A Nanobody Against the Chemotaxis Protein CheC

The surface this binder covers is built mainly from helices of the target, where oily side chains sit among acidic ones, and it is bordered by a strand and a loop. The target is the chemotaxis protein CheC from Euryarchaeota, and the binder is a nanobody of 114 residues. Every complex described here was modelled by computer, and each verdict on binding is a prediction drawn from those models, not a laboratory measurement.

Target sequence: MEISEEVIDGIRELVTIGVGHSAGMLNDLTNAHITLTVPDVHIFKMGQENAFTPVLYPMTPEGTSQVTMSFFGECTGSLHLIFPNKSAINLVIILTKEDESPDEMDALRVETLMEVGNIIMSSVMSSFSILLTSRLSFLFPSYQTGIWNMNNSASQVSSDIGIMARTRFEVHEKEIEGLLFFFLTESSFKHIQKRILEIMECGL
Starting binder sequence: QVQLQESGGGLVQAGGSLRLSCAASGSILSSSFVGWYRQAPGKQREFVAISFRKLADFAGSVKGRFTISRDNAKNTVYLQMNSLEPEDTAVYYCNVAEDGKLYWGQGTQVTVSA

A model of the two together, with the target as the first chain:
């Protein structure tokens, strides 16, 4: 599948707007001074992810904390916010300003990460509203832990296309990186692609 | 580094209108998505509008009352706010994404009196 630079740039801008807005919301809620950035975005077809993922973002073997939100409607797919377990713990500790306590994801830390994930993922989907004519329906976020398996996550909505955005949290000179994945049906991705191209042509 | 500046806020009576400006140097606003957000005291910053060139979309609470226009020669995007209600009272911010970072202006206060 051939994807133009304009489509990639448009997606990166919309993700960056949503992620950046979520930093403000997180700062308001937590009184932390967080900057969120999106260093890069990559788009791939399921079954071809090995050509992109291992080169750009090596998979961690130690296991991850994962927050997932599925959506349906004009576009159908899911969003997944993925952190290595230690990164998730560190992020929650920073955001809640708790003392460094046992190095594990307990129930309160899971709840906090789910709220963070909901804020980030909802803000990202809100920024995509310019591409859509109707509102999407969302399922409540879910939390999973364990070794990340991209194909299992994509199969929950029979996805054909993946979009990976690296997200970088910066707080008090510390950096924490996560991955944000969109998994979309091919028809949903083609719809988004068509809308971005129409928007770009209209502004020439 | 992108520098944004909002202007055009002020005090207006309910039913009135204001036009906000979002200005930057260069041409970045003419070639990028531009977002508008607002924050009332004690509330979270909320989405108002997003635009690219001639296209725009709006939050449901302002749809039909707010529109977007632009002056590409001045690298400026305008938010026209009509039929203002006291619930529109907030600091209004514009933003633009560049190289994976979101840049915000400093905000302009809009106050709508009953």

On the target, one helix presents E13, L14, T16, I17, G20 and H21. Beside it lie I130, I199 and M200, also in helices, while T37 in a strand and V38 in a loop mark the border. The binder meets this surface with all three of its variable loops. In CDR1, F33 rests against target residues E13, L14 and I130, and its backbone hydrogen-bonds to E13. In CDR2, I50, F52 and L55 lie along the oily part of the site. In CDR3, L102 sits against I17 and G20 of the target, and the backbone of G100 pairs with that of V38. This starting design is the first baseline; each mutant below is compared with the baseline of its moment.

1. The first mutant carried two CDR2 swaps, I50->R and D57->T. The predicted grip of the I50->R, D57->T variant on the target neither tightened nor loosened, so the baseline stayed as it was. I50 had rested on S127 and I130 of the target. R50 gave up I130 but stayed against S127, and its side chain hydrogen-bonded to the backbones of S126 and S127. D57 had hydrogen-bonded to S129 and touched I130; T57 kept only the contact with I130. The new polar contacts of R50 probably made up for what was lost, though the pair does not show what either swap did alone.

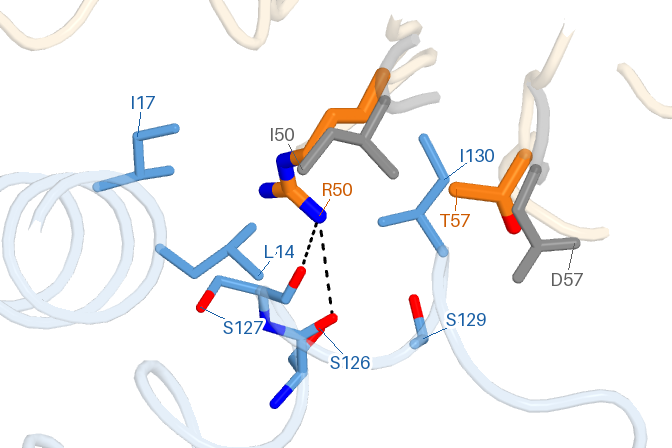
Close-up of I50->R and D57->T, with the old side chains in gray, the new ones in orange, and target residues L14, I17, S126, S127, S129 and I130 in blue. Each close-up shows one of several predicted models, with close polar atoms joined by dashes; only those that persist from model to model count as bonds in the text.

2. The next mutant paired I50->V in CDR2 with G100->F in CDR3. Predicted binding of the target by this binder after I50->V and G100->F deteriorated severely, and the baseline was kept. Before the swaps, I50 lay against S127 and I130 of the target, and G100 joined its backbone to that of V38. With both swaps in place the model gave no dependable placement of the binder, so no new contacts can be read. A likely reason is the bulk of phenylalanine where glycine had no side chain at all, but the pair leaves the share of each swap open.

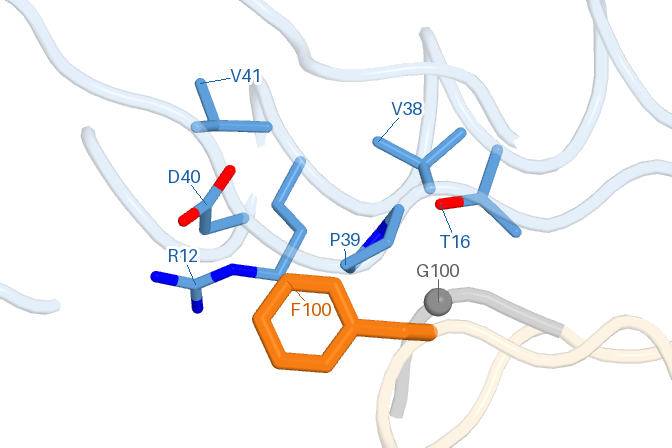
Close-up of G100->F, with target residues R12, T16, V38, P39, D40 and V41.

3. This mutant had a single CDR1 swap, S32->L. In the S32->L variant, recognition of the target was predicted to be far poorer, and the baseline did not change. S32 had made only a light contact with E13 of the target, and the model could not place L32 reliably. Leucine is oily and has nothing polar to offer an acidic neighbor, which may be part of the reason. So light a contact does not by itself explain so large a loss.

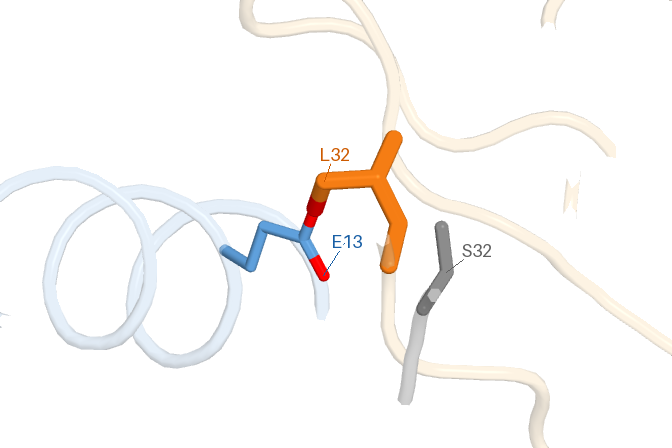
Close-up of S32->L, with target residue E13.

4. Here the single swap was G100->N in CDR3. The predicted grip of the G100->N variant on the target loosened greatly, leaving the baseline in place. G100 had contributed a hydrogen bond between its own backbone and that of V38 on the target. N100 yielded no trustworthy pose, so the fate of that bond is unknown. Asparagine is polar and much smaller than phenylalanine, yet it is still larger than glycine, which suggests that this spot has little room for a side chain.

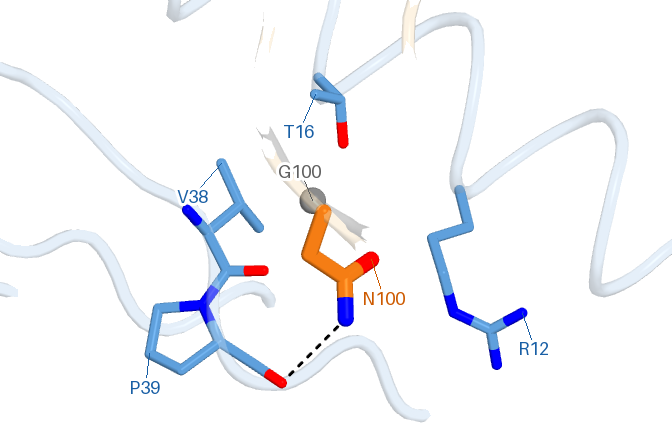
Close-up of G100->N, with target residues R12, T16, V38 and P39.

5. This mutant joined S32->Y in CDR1 to L55->N in CDR2. Predicted binding of the target by this binder after S32->Y and L55->N improved, and both swaps were carried into the new baseline. Where S32 had only grazed E13, Y32 lay against D9, E13 and M200 of the target, and its backbone hydrogen-bonded to E13. L55 had rested on I199; N55 made just a faint contact with C202. The whole pose moved: binder residue Y37 gained a hydrogen bond to H21 and L102 a contact with it, while F33 lost I130, and F52 and R53 lost their contacts with M200. The larger, aromatic tyrosine probably helped by covering more of the target, but the two swaps cannot be credited separately here.

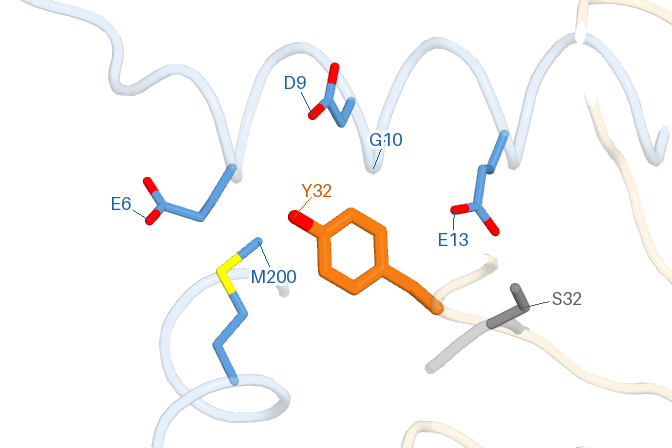
Close-up of S32->Y, with target residues E6, D9, G10, E13 and M200.

6. With Y32 and N55 now in the baseline, the next mutant had one swap, N55->L, which put back the original residue in CDR2. In the N55->L variant, recognition of the target was predicted to be poorer, and N55 was retained. N55 had only brushed C202 of the target, whereas L55 lay against I130, I199 and L204. But the pose moved again, and Y32 lost D9, M200 and its backbone hydrogen bond to E13. F33 regained I130, and Q39 and Q44 of the binder regained D28 and L29. The losses around Y32 probably outweighed the oily contacts that leucine added.

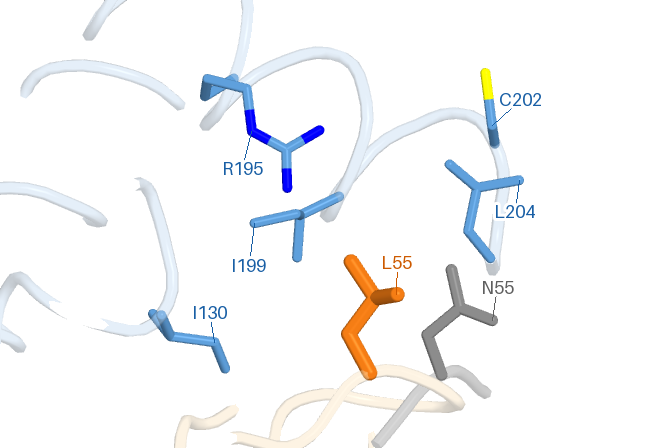
Close-up of N55->L, with target residues I130, R195, I199, C202 and L204.

7. This mutant combined D57->A in CDR2 with G100->D in CDR3. The predicted grip of the D57->A, G100->D variant on the target loosened drastically, and the baseline stood. D57 had been only lightly in touch with I130 of the target, while G100 held its backbone-to-backbone hydrogen bond with V38. Neither new residue could be placed with any assurance. The added side chain at position 100 is the likelier cause, since glycine has none, but D57->A was not tested apart from it.

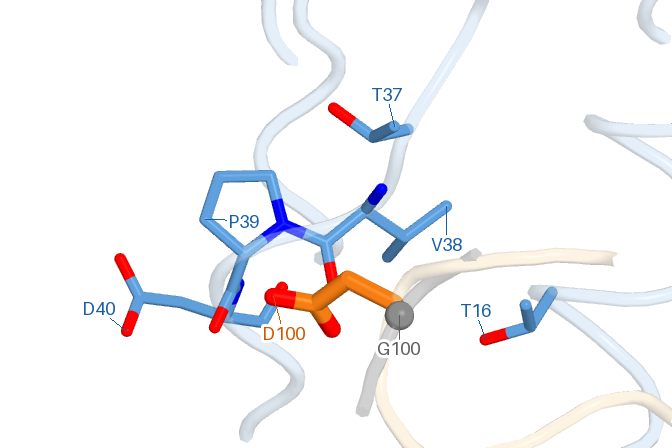
Close-up of G100->D, the variant laid onto the earlier design's pose, with target residues T16, T37, V38, P39 and D40.

8. The two swaps here were R53->K in CDR2 and A97->L in CDR3. Predicted binding of the target by this binder after R53->K and A97->L deteriorated severely, so neither was kept. R53 had rested on G203 of the target and A97 on T16, and the model offered no reliable pose for their replacements. Lysine keeps the positive charge of arginine, while leucine is much larger than alanine, so crowding at position 97 is a plausible cause. The pair cannot confirm it.

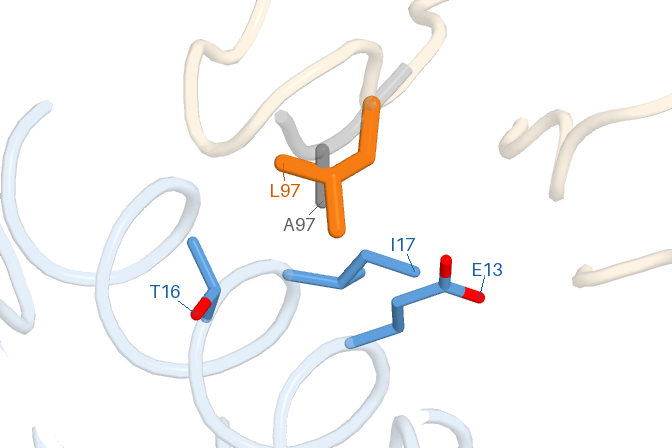
Close-up of A97->L, with target residues E13, T16 and I17.

9. This mutant made one swap in CDR2, I50->A. In the I50->A variant, recognition of the target was predicted to be intact, and the baseline, with I50, was left alone. I50 had rested on I130 of the target; the smaller A50 made only a slight contact with L131. Elsewhere, A97 of the binder came to lie against E13, and the backbone of D99 hydrogen-bonded to R12. These gains may have offset the lost oily contact.

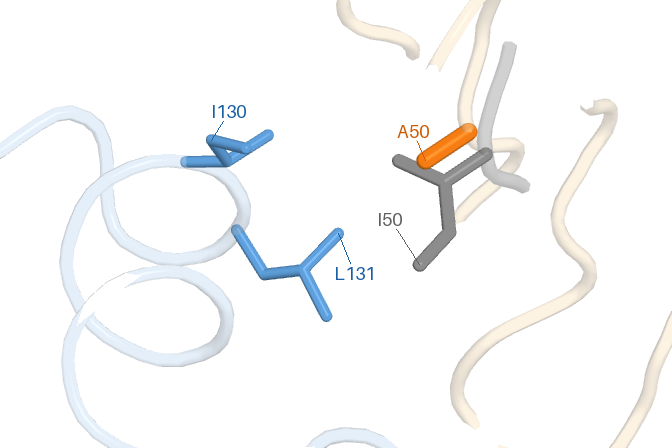
Close-up of I50->A, with target residues I130 and L131.

10. The next mutant carried S31->K in CDR1 and A97->Q in CDR3. The predicted grip of the S31->K, A97->Q variant on the target loosened greatly, and the baseline was unchanged. S31 had been in faint contact with E13 of the target, and A97 had rested on T16. The model gave no credible placement for either replacement. A lysine near an acidic residue might have been expected to help, so charge does not account for the result; the greater size of glutamine at position 97 might, though the pair leaves this unsettled.

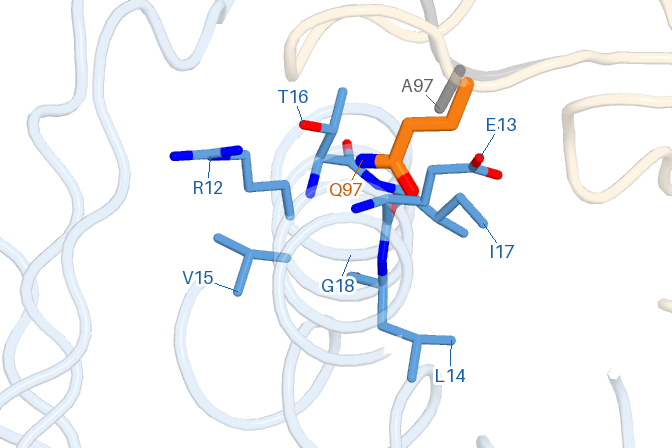
Close-up of A97->Q, the variant laid onto the earlier design's pose, with target residues R12, E13, L14, V15, T16, I17 and G18.

11. This mutant tested a single CDR3 swap, A97->V. Predicted binding of the target by this binder after A97->V deteriorated, and A97 stayed in the baseline. A97 had touched only T16 of the target, whereas V97 touched E13, T16 and I17, and F33 gained I199. The contacts alone would suggest a gain, so they do not explain the outcome. Valine's extra bulk may carry a cost that a count of neighbors does not show.

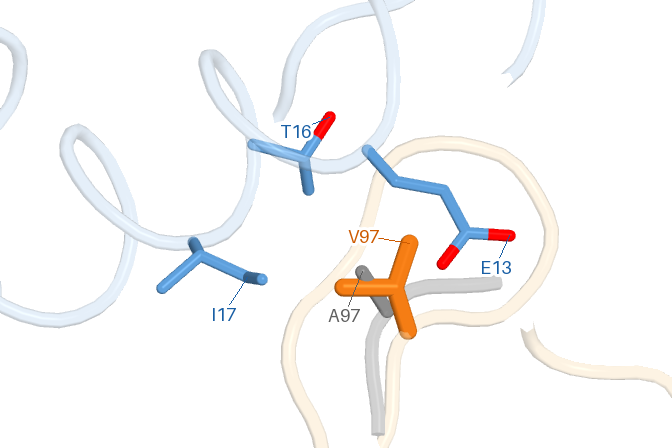
Close-up of A97->V, with target residues E13, T16 and I17.

12. Here one CDR2 residue changed, F52->K. In the F52->K variant, recognition of the target was predicted to be better, and K52 joined Y32 and N55 in the baseline. F52 had lain against I130 and I199 of the target. K52 kept I199, added L131, and hydrogen-bonded through its side chain to the backbone of L131 and to T133. Nearby, F33 gained I199, and I50 exchanged I130 for L131. Lysine probably suits this spot because its long chain can lie along oily residues while its charged end finds polar partners.

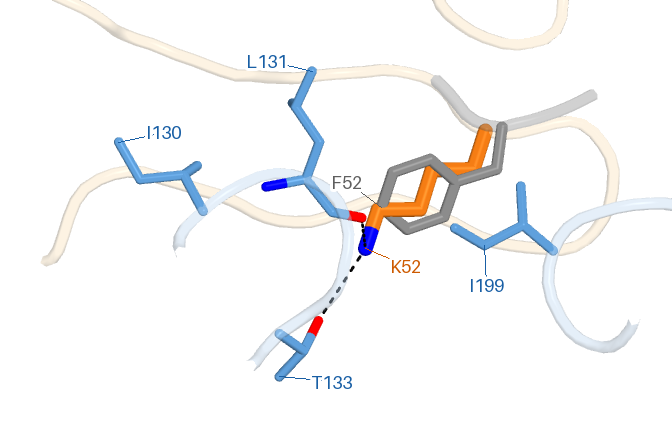
Close-up of F52->K, with target residues I130, L131, T133 and I199.

13. This mutant paired F33->I in CDR1 with K101->E in CDR3. The predicted grip of the F33->I, K101->E variant on the target loosened, and the baseline was retained. F33 had lain against E13, L14, I17, L131 and I199 of the target; I33 kept only E13, along with the backbone hydrogen bond to it. Residue 101 rested on T37 both before and after. Y32 lost D9, G10 and its own backbone hydrogen bond to E13, while the backbone of D99 gained one to R12. Isoleucine is smaller than phenylalanine and has no aromatic ring, which probably left the oily surface less well covered, but K101->E may have contributed.

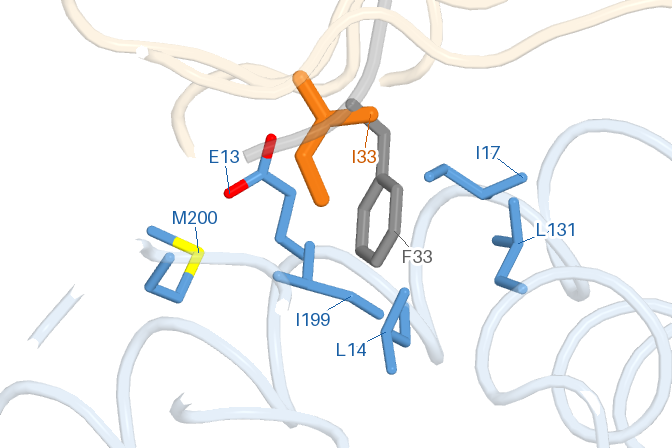
Close-up of F33->I, with target residues E13, L14, I17, L131, I199 and M200.

14. The swaps in this mutant were F33->L in CDR1 and L102->A in CDR3. Predicted binding of the target by this binder after F33->L and L102->A deteriorated severely, and neither swap was carried on. F33 had its broad set of contacts with E13, L14, I17, L131 and I199 of the target, and L102 rested on I17, G20 and H21. No dependable pose came from the altered binder. Both swaps shrink an oily side chain at the heart of the interface, a likely reason for the loss, but their effects cannot be told apart.

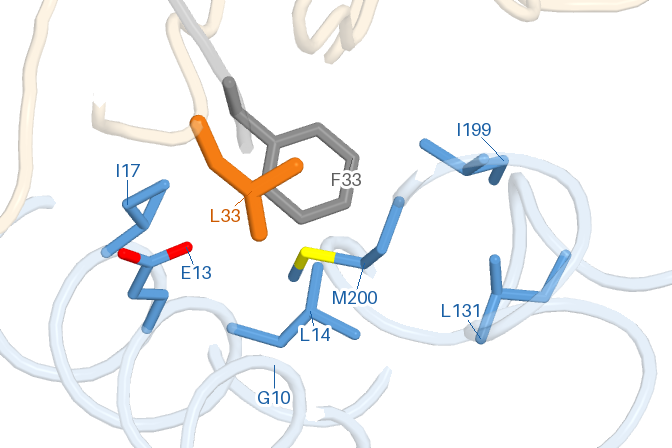
Close-up of F33->L, with target residues G10, E13, L14, I17, L131, I199 and M200.

15. Two CDR1 positions changed in this mutant, I28->T and Y32->R. In the I28->T, Y32->R variant, recognition of the target was predicted to be far better, and both swaps entered the baseline beside K52 and N55. Residue 28 had no lasting contact with the target before or after. Y32 had rested on D9, G10, E13 and M200, with a side-chain hydrogen bond to the backbone of E6 and a backbone one to E13; R32 made only a light contact with E13. Meanwhile K52 gave up its hydrogen bond to the backbone of L131 and formed a salt bridge with E13. The contacts of residue 32 alone would not predict a gain. Its new positive charge near the acidic E6, D9 and E13 may have helped, but the part played by I28->T is unknown.

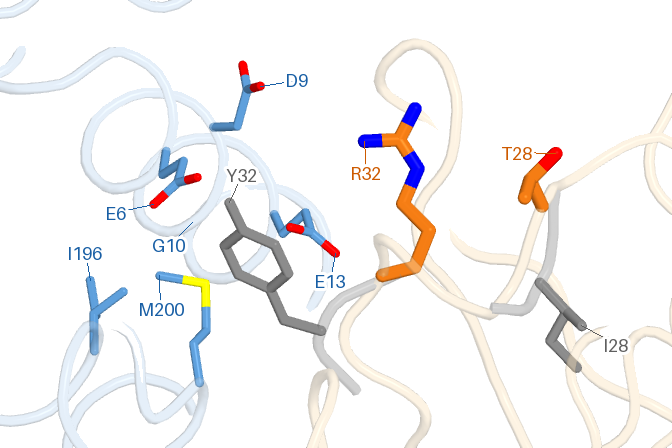
Close-up of Y32->R and I28->T, with target residues E6, D9, G10, E13, I196 and M200.

16. This mutant combined A56->G in CDR2 with L102->A in CDR3. The predicted grip of the A56->G, L102->A variant on the target loosened greatly, so the baseline held. A56 had made a slight contact with I199 of the target, which G56 lost. L102 had rested on I17, G20 and H21, while A102 was left with faint contacts to T16 and G20. R32 gained a salt bridge with E13, but R53 lost its own with E6, and N55 lost its backbone pairing with I199. Alanine is probably too small to replace leucine here, though A56->G was changed at the same time.

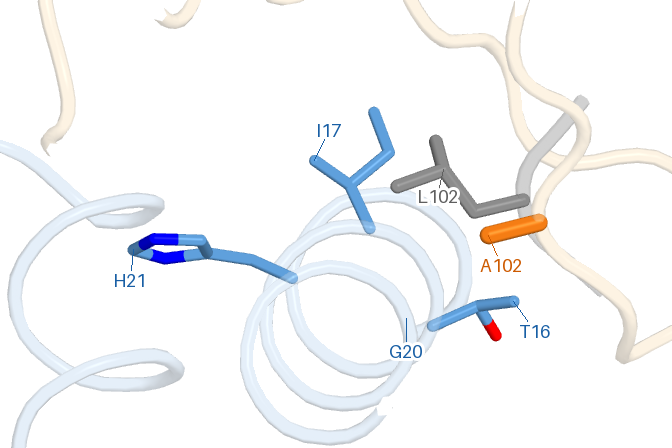
Close-up of L102->A, with target residues T16, I17, G20 and H21.

17. The swaps here were F33->Y in CDR1 and N55->S in CDR2. Predicted binding of the target by this binder after F33->Y and N55->S remained comparable, and the baseline kept F33 and N55. Y33 held on to E13 and L14 of the target and to the backbone hydrogen bond with E13. It exchanged G10 and I199 for I17 and L131, and its side chain hydrogen-bonded to the backbone of L131. N55 had bonded to the backbones of E198 and I199; S55 kept only its contact with I199. R32 gained salt bridges with D9 and E13, while R53 lost one with E6. Tyrosine keeps the aromatic ring of phenylalanine, which may be why position 33 accepted it.

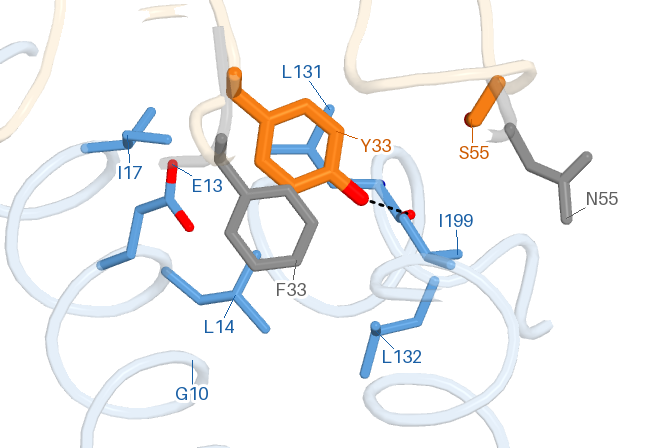
Close-up of F33->Y and N55->S, with target residues G10, E13, L14, I17, L131, L132 and I199.

18. This mutant replaced two CDR2 lysines, K52->I and K54->F. In the K52->I, K54->F variant, recognition of the target was predicted to be poorer, and both lysines stayed. K52 had formed a salt bridge with E13 of the target and rested on M200; I52 kept M200 and added I199, but lost the salt bridge. K54 had lain against E201, and F54 moved to C202. R53 also lost its salt bridge with E6, though its side chain gained a hydrogen bond to the backbone of M200. Removing two positive charges from an acidic neighborhood probably cost more than the added oily contacts returned, but the pair does not say which lysine mattered more.

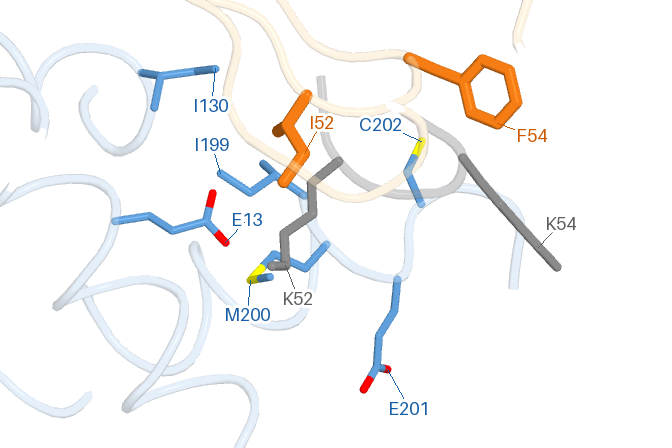
Close-up of K52->I and K54->F, with target residues E13, I130, I199, M200, E201 and C202.

The overall best design was therefore the baseline set by mutant 15. It differs from the starting binder by four swaps, I28->T, S32->R, F52->K and L55->N, and its predicted binding is far better than that of the start.

Best binder sequence: QVQLQESGGGLVQAGGSLRLSCAASGSTLSSRFVGWYRQAPGKQREFVAISKRKNADFAGSVKGRFTISRDNAKNTVYLQMNSLEPEDTAVYYCNVAEDGKLYWGQGTQVTVSA

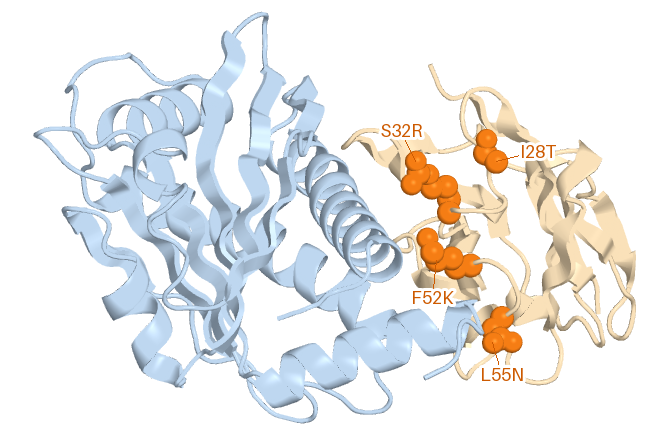
The whole final complex, with the target in pale blue, the binder in pale orange, and the side chains that differ from the start as orange spheres.

What does this surface of CheC want from a binder? The predictions favor a large aromatic side chain at position 33, over E13 and L14 of the target: tyrosine was tolerated, while isoleucine and leucine appeared only in weaker mutants, each time with a second swap. They favor leucine at 102, against I17, G20 and H21, although both tests of alanine there were also paired.

Around the target's acidic residues, they favor positive charge. Lysine at 52 did better than phenylalanine in a clean comparison, and isoleucine there came with a loss, alongside K54->F. At 32, leucine alone did badly, while tyrosine and then arginine arrived with gains, each beside another swap. At 55, asparagine did better than leucine when tested alone, and serine was accepted in a pair.

Two CDR3 positions call for restraint. Position 100, next to V38, is best left as glycine: every side chain tried there came with a severe predicted loss, asparagine on its own among them. Position 97, near T16, favors alanine, since valine alone weakened the predicted binding and both larger residues failed in pairs. Position 50 is more forgiving, as alanine alone and arginine in a pair changed little.

The wider lesson is that more contacts did not always mean a better prediction. On this target, the predictions favor oily bulk at 33 and 102, positive charge near the acidic residues, and very little bulk at 97 and 100.